Interviewer: What is the target?

Designer: A PqqD family protein from Ignavibacteriota, or possibly one domain of it.

Interviewer: Its sequence is MSTFFIPENLAVSDSGFLFLPNTGETFSLNEMGRVIFRMLQQKRSEEEIIAEICSEYQVDRSIVSRDVDDFVSQLKNYSLIKVA

The starting binder, a nanobody numbered sequentially along its chain, is QVQLQESGGGLVMTGGSLRLSCAVSGRASGIYAMAWFRQAPGKEREFVSGMILGDGITYSADSVKDRFTISRDKTKNTVYLQMNSLKPEDTAVYYCAAVRNATAIRFGDESDYDYWGQGTQVTVSS

Folding the sequences together gives this model.
């Protein structure tokens, strides 16, 4: 079971603008990125996120799984999330 | 395919102003973000200012945020960089960059942008 945490020092705006105070870096998330990030903030597992997107958007699971994996990896690379 | 063409560069005196334009052609729908980068002689290319096209949110590097403004004309598929109070250290080739279908971007990361223009020279004389 994979669980992710949002760093406490991450500043997040309502519009999906993200700011890392320690590096001064600024990020933006598109609509789907904001949907996924919201579920991460709610402490949903990757498996739960994939299932919810498949249900809500009627998209093939293999596509959703790949896209979620890629996005999560991108967030880790940016230091916007951490693995528990 | 997306093509970007910068214009508006040139020679300007310190304290002057220029407005750069980036015309977007080809399949411009679906562009998530656009940005301006610049590269001075002997330096790495650096982020200047960027915009998320869907909601118009902008972000500029600290060194220019009080002087440069990024804007967009939705009807002309054109993004602008208004550069005021220009300094000799602003001398560089300015590049327009764009990305389609991105879930997230780091504004200052060149690798997050897939499409680039050829650049336009801005020279600020003292």
């Amino acid at each position: 079971m994979s669980t992710f945490f949002i760093p406490e020092n991450l500043a997040v705006s309502d519009s999906g603008f993200l700011f890392l105070p320690n590096t001064g870096e600024t990020f933006s998330l598109n609509e789907m990125g904001r949907v996924i990030f919201r579920m991460l903030q709610q402490k949903r597992s990757e498996e739960e996120i994939i299932a919810e997107i498949c249900s809500e958007y009627q998209v093939d699971r293999s596509i959703v799984s790949r896209d979620v994996d890629d996005f999560v990896s991108q967030l880790k690379n940016y230091s916007l999330i951490k693995v528990a | 395919q997306v093509q970007l063409q910068e214009s508006g560069g040139g020679l300007v005196m310190t304290g002057g102003s220029l407005r750069l334009s980036c015309a977007v052609s080809g399949r411009a729908s679906g562009i998530y973000a656009m940005a301006w980068f610049r590269q001075a002689p002997g330096k790495e290319r650096e982020f200047v200012s960027g915009m998320i096209l869907g909601d118009g949110i902008t972000y500029s590097a600290d060194s220019v945020k009080d002087r440069f403004t990024i804007s967009r004309d939705k009807t002309k598929n054109t993004v602008y960089l208004q550069m005021n109070s220009l300094k000799p250290e602003d001398t560089a080739v300015y590049y327009c960059a764009a990305v389609r279908n991105a879930t997230a971007i780091r504004f200052g990361d060149e690798s997050d942008y897939d499409y680039w223009g050829q650049g336009t020279q801005v020279t600020v004389s003292s």

Which site are we discussing?

Designer: Target strand residues F17 and G24 through L29, loop residue N30, and a helical patch including F71, Q74, N77 and Y78. All structures and binding changes here are computed, not measured. Each mutant is compared with the reference, the best design so far.

Interviewer: Take A104R, in the binder's CDR3. What does the alanine touch?

Designer: That is unknown, since the starting design has no reliable placement on the target. The substitution is predicted to impair binding, and the mutant's placement is also uncertain.

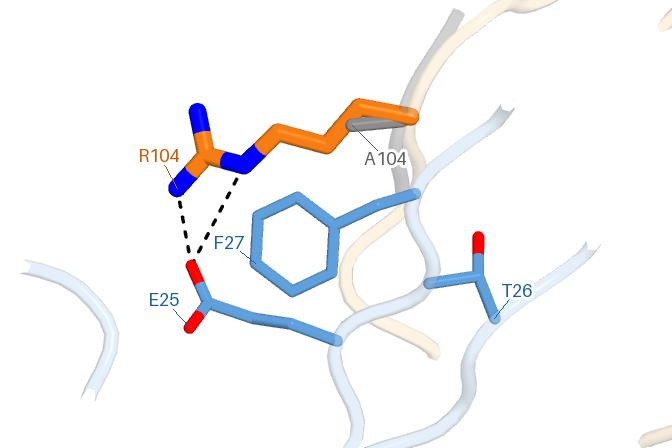
A104R near target E25, T26 and F27, with the binders superimposed; the old side chain is gray, the new orange and target residues blue. The close-ups each come from a single predicted structure, whose polar contacts are dashed; the description keeps to bonds found in a majority of the models.

Interviewer: What about Y32V in CDR1 together with A104V?

Designer: Neither original residue has known partners. Predicted affinity falls, and no dependable pose emerges to explain why.

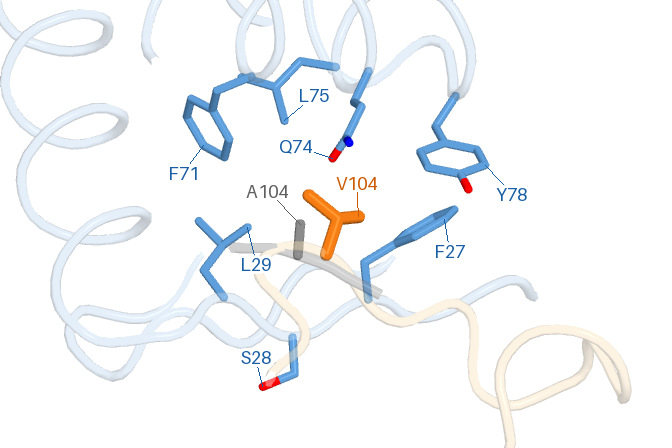
A104V with target F27, L29, Q74 and Y78.

Interviewer: And Y32E with D112N, in CDR3?

Designer: This adds a negative charge at one position and removes one at another, both with unknown contacts. Predicted binding is weaker, and the complex stays unresolved.

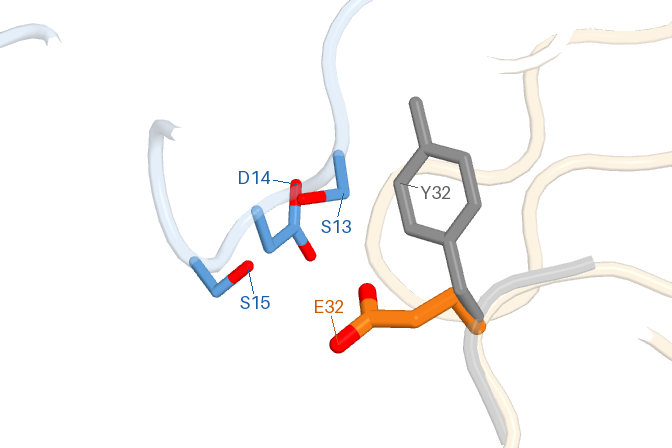
Y32E near target S13, D14 and S15, with the binders superimposed.

Interviewer: Suppose D112S is the only substitution.

Designer: The aspartate has no assignable partner. Predicted affinity falls with serine, though without a trustworthy structure I cannot blame the lost charge.

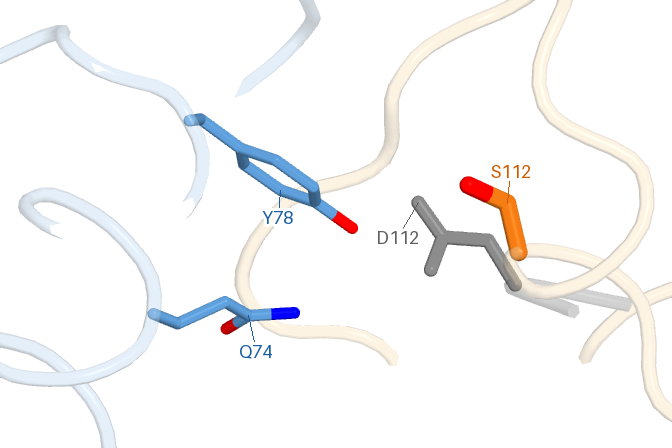
D112S with target Q74 and Y78.

Interviewer: How does Y32T fare with R106K, in CDR3?

Designer: The original contacts are again unknown. Although lysine preserves the positive charge, the pair is predicted to impair binding, and the pose remains uncertain.

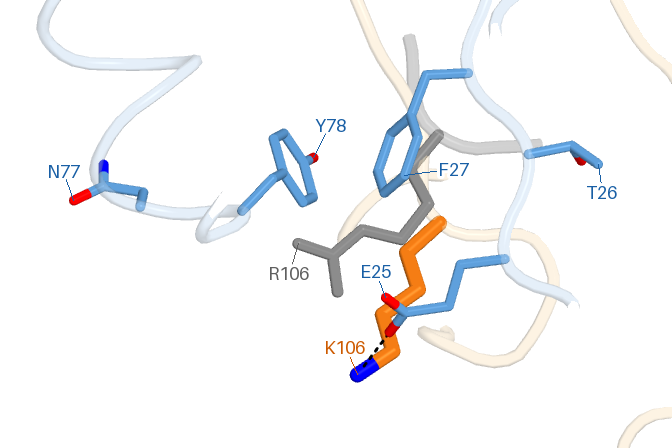
R106K with target E25, F27 and Y78.

Interviewer: What of I57V in CDR2, plus R106Q?

Designer: These shorten one side chain and neutralize another, neither yet placed against the target. Predicted binding is weaker, with no credible contacts to interpret.

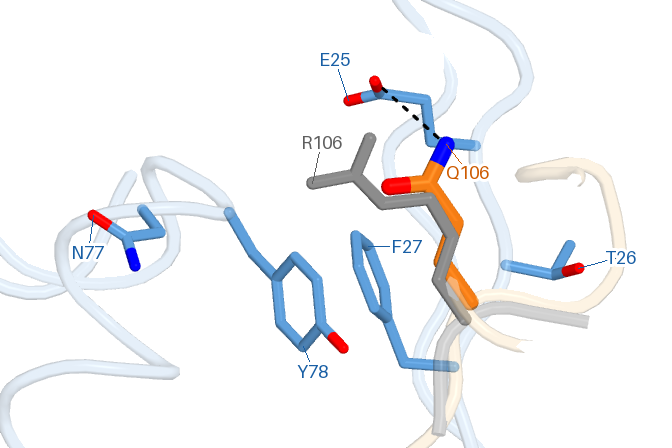
R106Q with target E25, F27 and Y78.

Interviewer: And F107I, in CDR3?

Designer: The phenylalanine's partners are unknown. Predicted affinity rises, and this mutant becomes the reference. A defined pose appears, with I107 against target F17, T26, F27 and S28 and its backbone hydrogen-bonded to that of T26. A smaller, nonaromatic side chain may let CDR3 lie along the target strand.

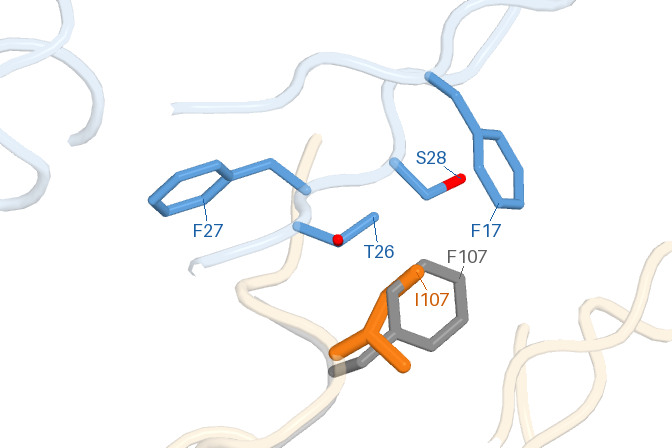
F107I with target F17, T26, F27 and S28.

Interviewer: Consider A104L with R106N. What do the old residues do?

Designer: The A104 backbone hydrogen-bonds to target Q74. R106 forms a salt bridge with E25, rests against F27 and Y78, and bonds to Y78 through its backbone. Predicted binding is essentially unchanged, so the reference stays. L104 keeps the Q74 bond and nestles among target F27, L29, L75, Y78 and L80, while N106 hydrogen-bonds to E25. Extra hydrophobic packing may offset the lost salt bridge.

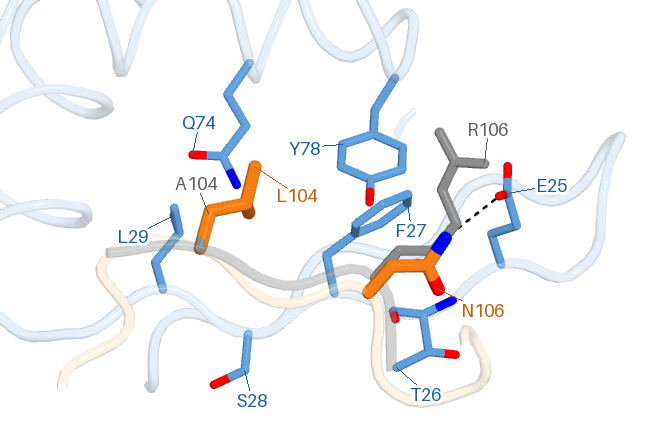
A104L and R106N with target E25, F27, L29, Q74 and Y78.

Interviewer: What about A104W with D112V?

Designer: Besides A104's bond to Q74, this involves D112, which touches and hydrogen-bonds to target Y78. Predicted affinity falls sharply, and the pose becomes unreliable. Tryptophan may be too bulky where leucine fits, and valine cannot make aspartate's side-chain bond, but either could be responsible.

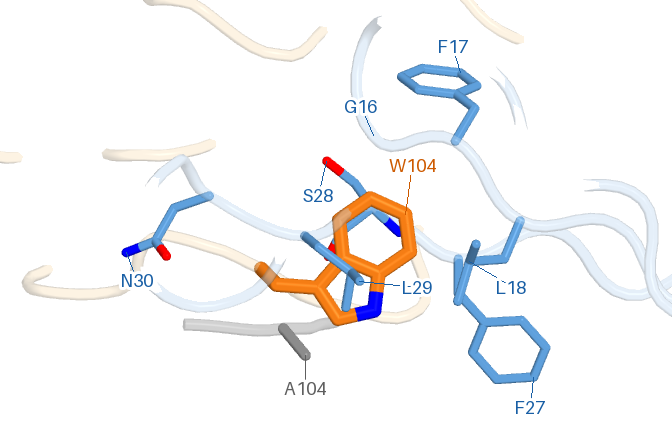
A104W, overlaid on the reference pose, with target F17, F27 and L29.

Interviewer: And Y32L alone?

Designer: Y32 lies against target S28 and N30, hydrogen-bonding to S28 and the N30 backbone. Predicted binding is much weaker, with no convincing placement left. Leucine lacks a polar group, so it probably cannot satisfy this polar patch.

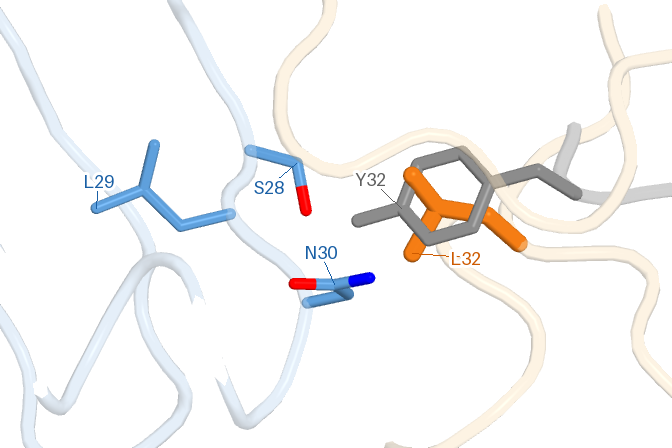
Y32L with target S28, L29 and N30.

Interviewer: How about I57A with I105V, in CDR3?

Designer: I57 touches target F17, and I105 pairs backbone to backbone with S28. Together the substitutions are predicted to improve binding, and both enter the reference. Both contacts persist, and binder Y32 gains a bond to the target's L29 backbone. Smaller side chains may let the loops settle better, but neither can be credited alone.

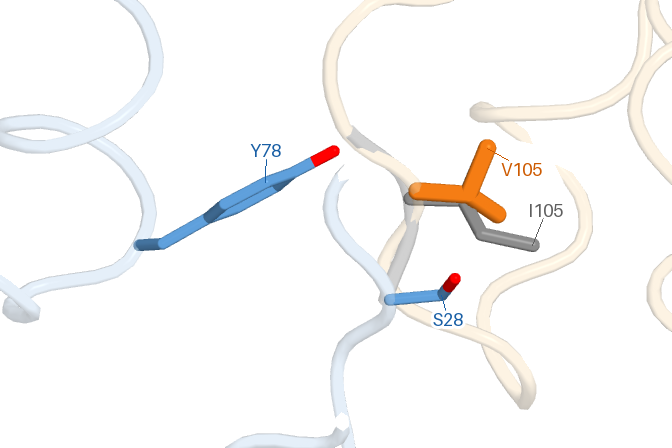
I105V with target S28 and Y78.

Interviewer: What does A104G do?

Designer: Alanine's bond to target Q74 uses the backbone, which glycine retains. Even so, predicted affinity falls steeply and the pose is no longer dependable. Losing the methyl group may leave a gap or make CDR3 too flexible.

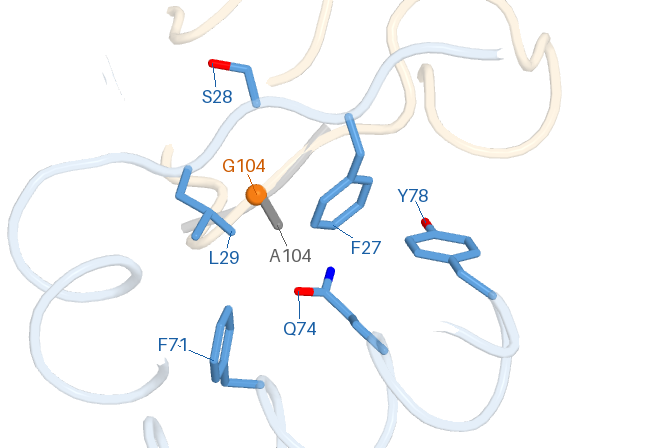
A104G with target F27, L29, Q74 and Y78.

Interviewer: And R106H?

Designer: R106 has its contacts with target E25, F27 and Y78, and now a bond to the N77 backbone. Histidine is predicted to impair binding severely, leaving the placement unclear. Shorter and usually neutral, it probably cannot bridge E25 and N77.

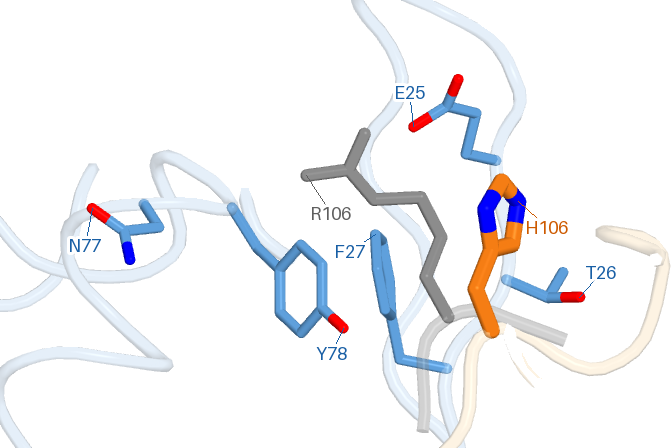
R106H with target E25, F27, N77 and Y78.

Interviewer: Take Y32N with R106F.

Designer: Y32 bonds to target S28 and the L29 and N30 backbones, while R106 holds its salt bridge to E25. Predicted binding is far weaker, and no reliable pose survives. Asparagine may lack the reach, and phenylalanine offers E25 no polar partner, though their effects cannot be separated.

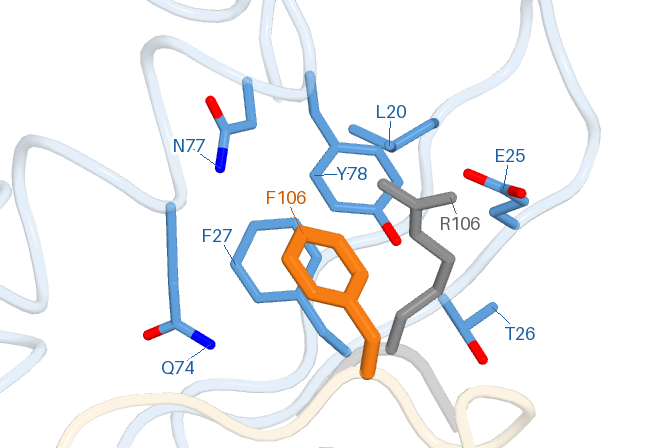
R106F with target E25, F27, N77 and Y78.

Interviewer: What about G54S in CDR2, with I107M?

Designer: G54 has no consistent target contact, while I107 sits against F17 and T26 through S28. Predicted binding is stronger, so the reference takes both. S54 also makes no lasting contact. M107 gives up S28 but keeps the rest, and binder Y59 now touches F17 and hydrogen-bonds to T26. Flexible methionine may make room for Y59, although serine could contribute by shaping CDR2.

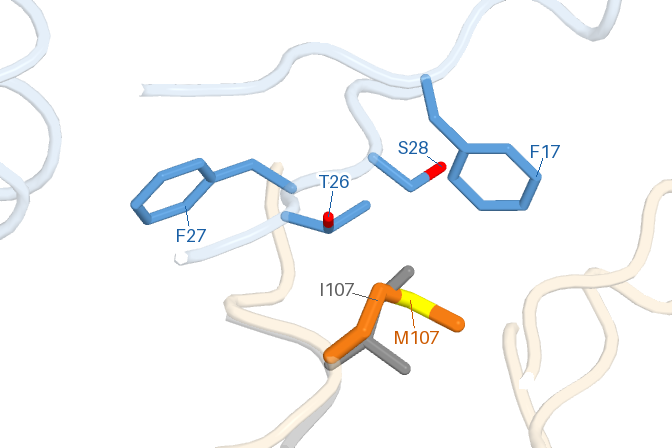
I107M with target F17, T26, F27 and S28.

Interviewer: And Y32H with T103P, in CDR3?

Designer: Y32 bonds to target S28, L29 and N30. T103 touches N30 and F71 and shares a backbone bond with N30. Predicted affinity falls. H32 keeps the S28 bond but loses both to the target backbone, and P103 keeps its backbone bond but packs only against F71. Binder N101 gains a bond to N30, while R106 loses those to N77 and Y78. The net loss of hydrogen bonds may explain the drop.

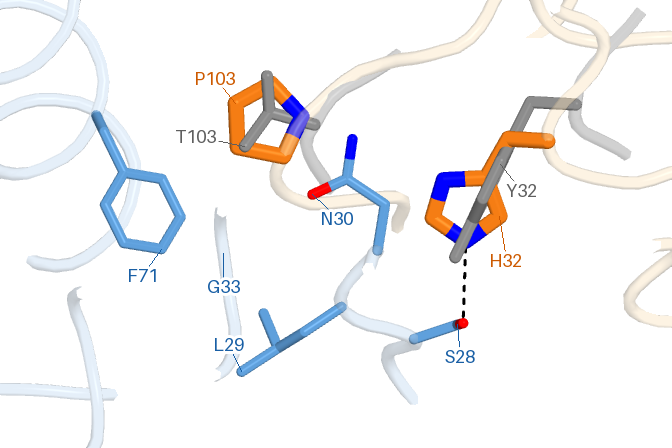
Y32H and T103P with target S28, L29, N30 and F71.

Interviewer: What of T103P with R106L?

Designer: T103 again contacts target N30 and F71, and R106 spans E25, F27, N77 and Y78. The pair is predicted to impair binding greatly, and the pose becomes uncertain. Leucine cannot bond with E25, a plausible cause, but proline may share the blame.

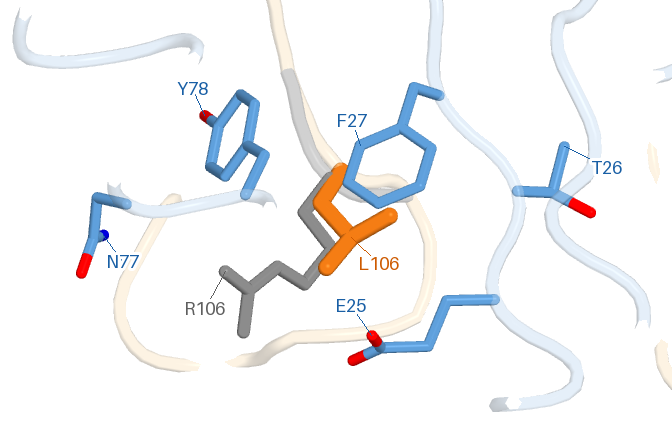
R106L, overlaid on the reference pose, with target E25, F27, N77 and Y78.

Interviewer: Which design is best overall?

Designer: The one carrying G54S, I57A, I105V and F107M: QVQLQESGGGLVMTGGSLRLSCAVSGRASGIYAMAWFRQAPGKEREFVSGMILSDGATYSADSVKDRFTISRDKTKNTVYLQMNSLKPEDTAVYYCAAVRNATAVRMGDESDYDYWGQGTQVTVSS

Its predicted binding is much stronger than the start's, though the modelled interface is only moderately confident.

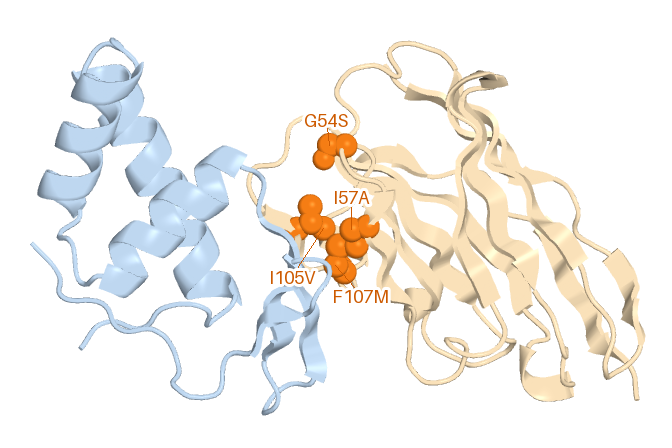
The final complex, with the target pale blue, the binder pale orange and side chains that differ from the start as orange spheres.

Interviewer: So what does this target want?

Designer: The predictions favor a CDR3 whose backbone at 103, 105 and 107 pairs with target N30, S28 and T26. At 107 they prefer a nonaromatic hydrophobic side chain, isoleucine or methionine, to phenylalanine. Binder I52, A57 and Y59 cover target F17, and the smaller residues at 57 and 105 are supported only as a pair.

They also favor tyrosine at 32 for the polar patch from S28 to N30, arginine at 106 for E25, and aspartate at 112 beside Y78. Alanine suits 104, with leucine tolerated alongside asparagine at 106. They argue against leucine at 32, glycine at 104 and histidine at 106. Tryptophan at 104, proline at 103 and hydrophobic residues at 106 also look unfavorable, but appear only in combinations.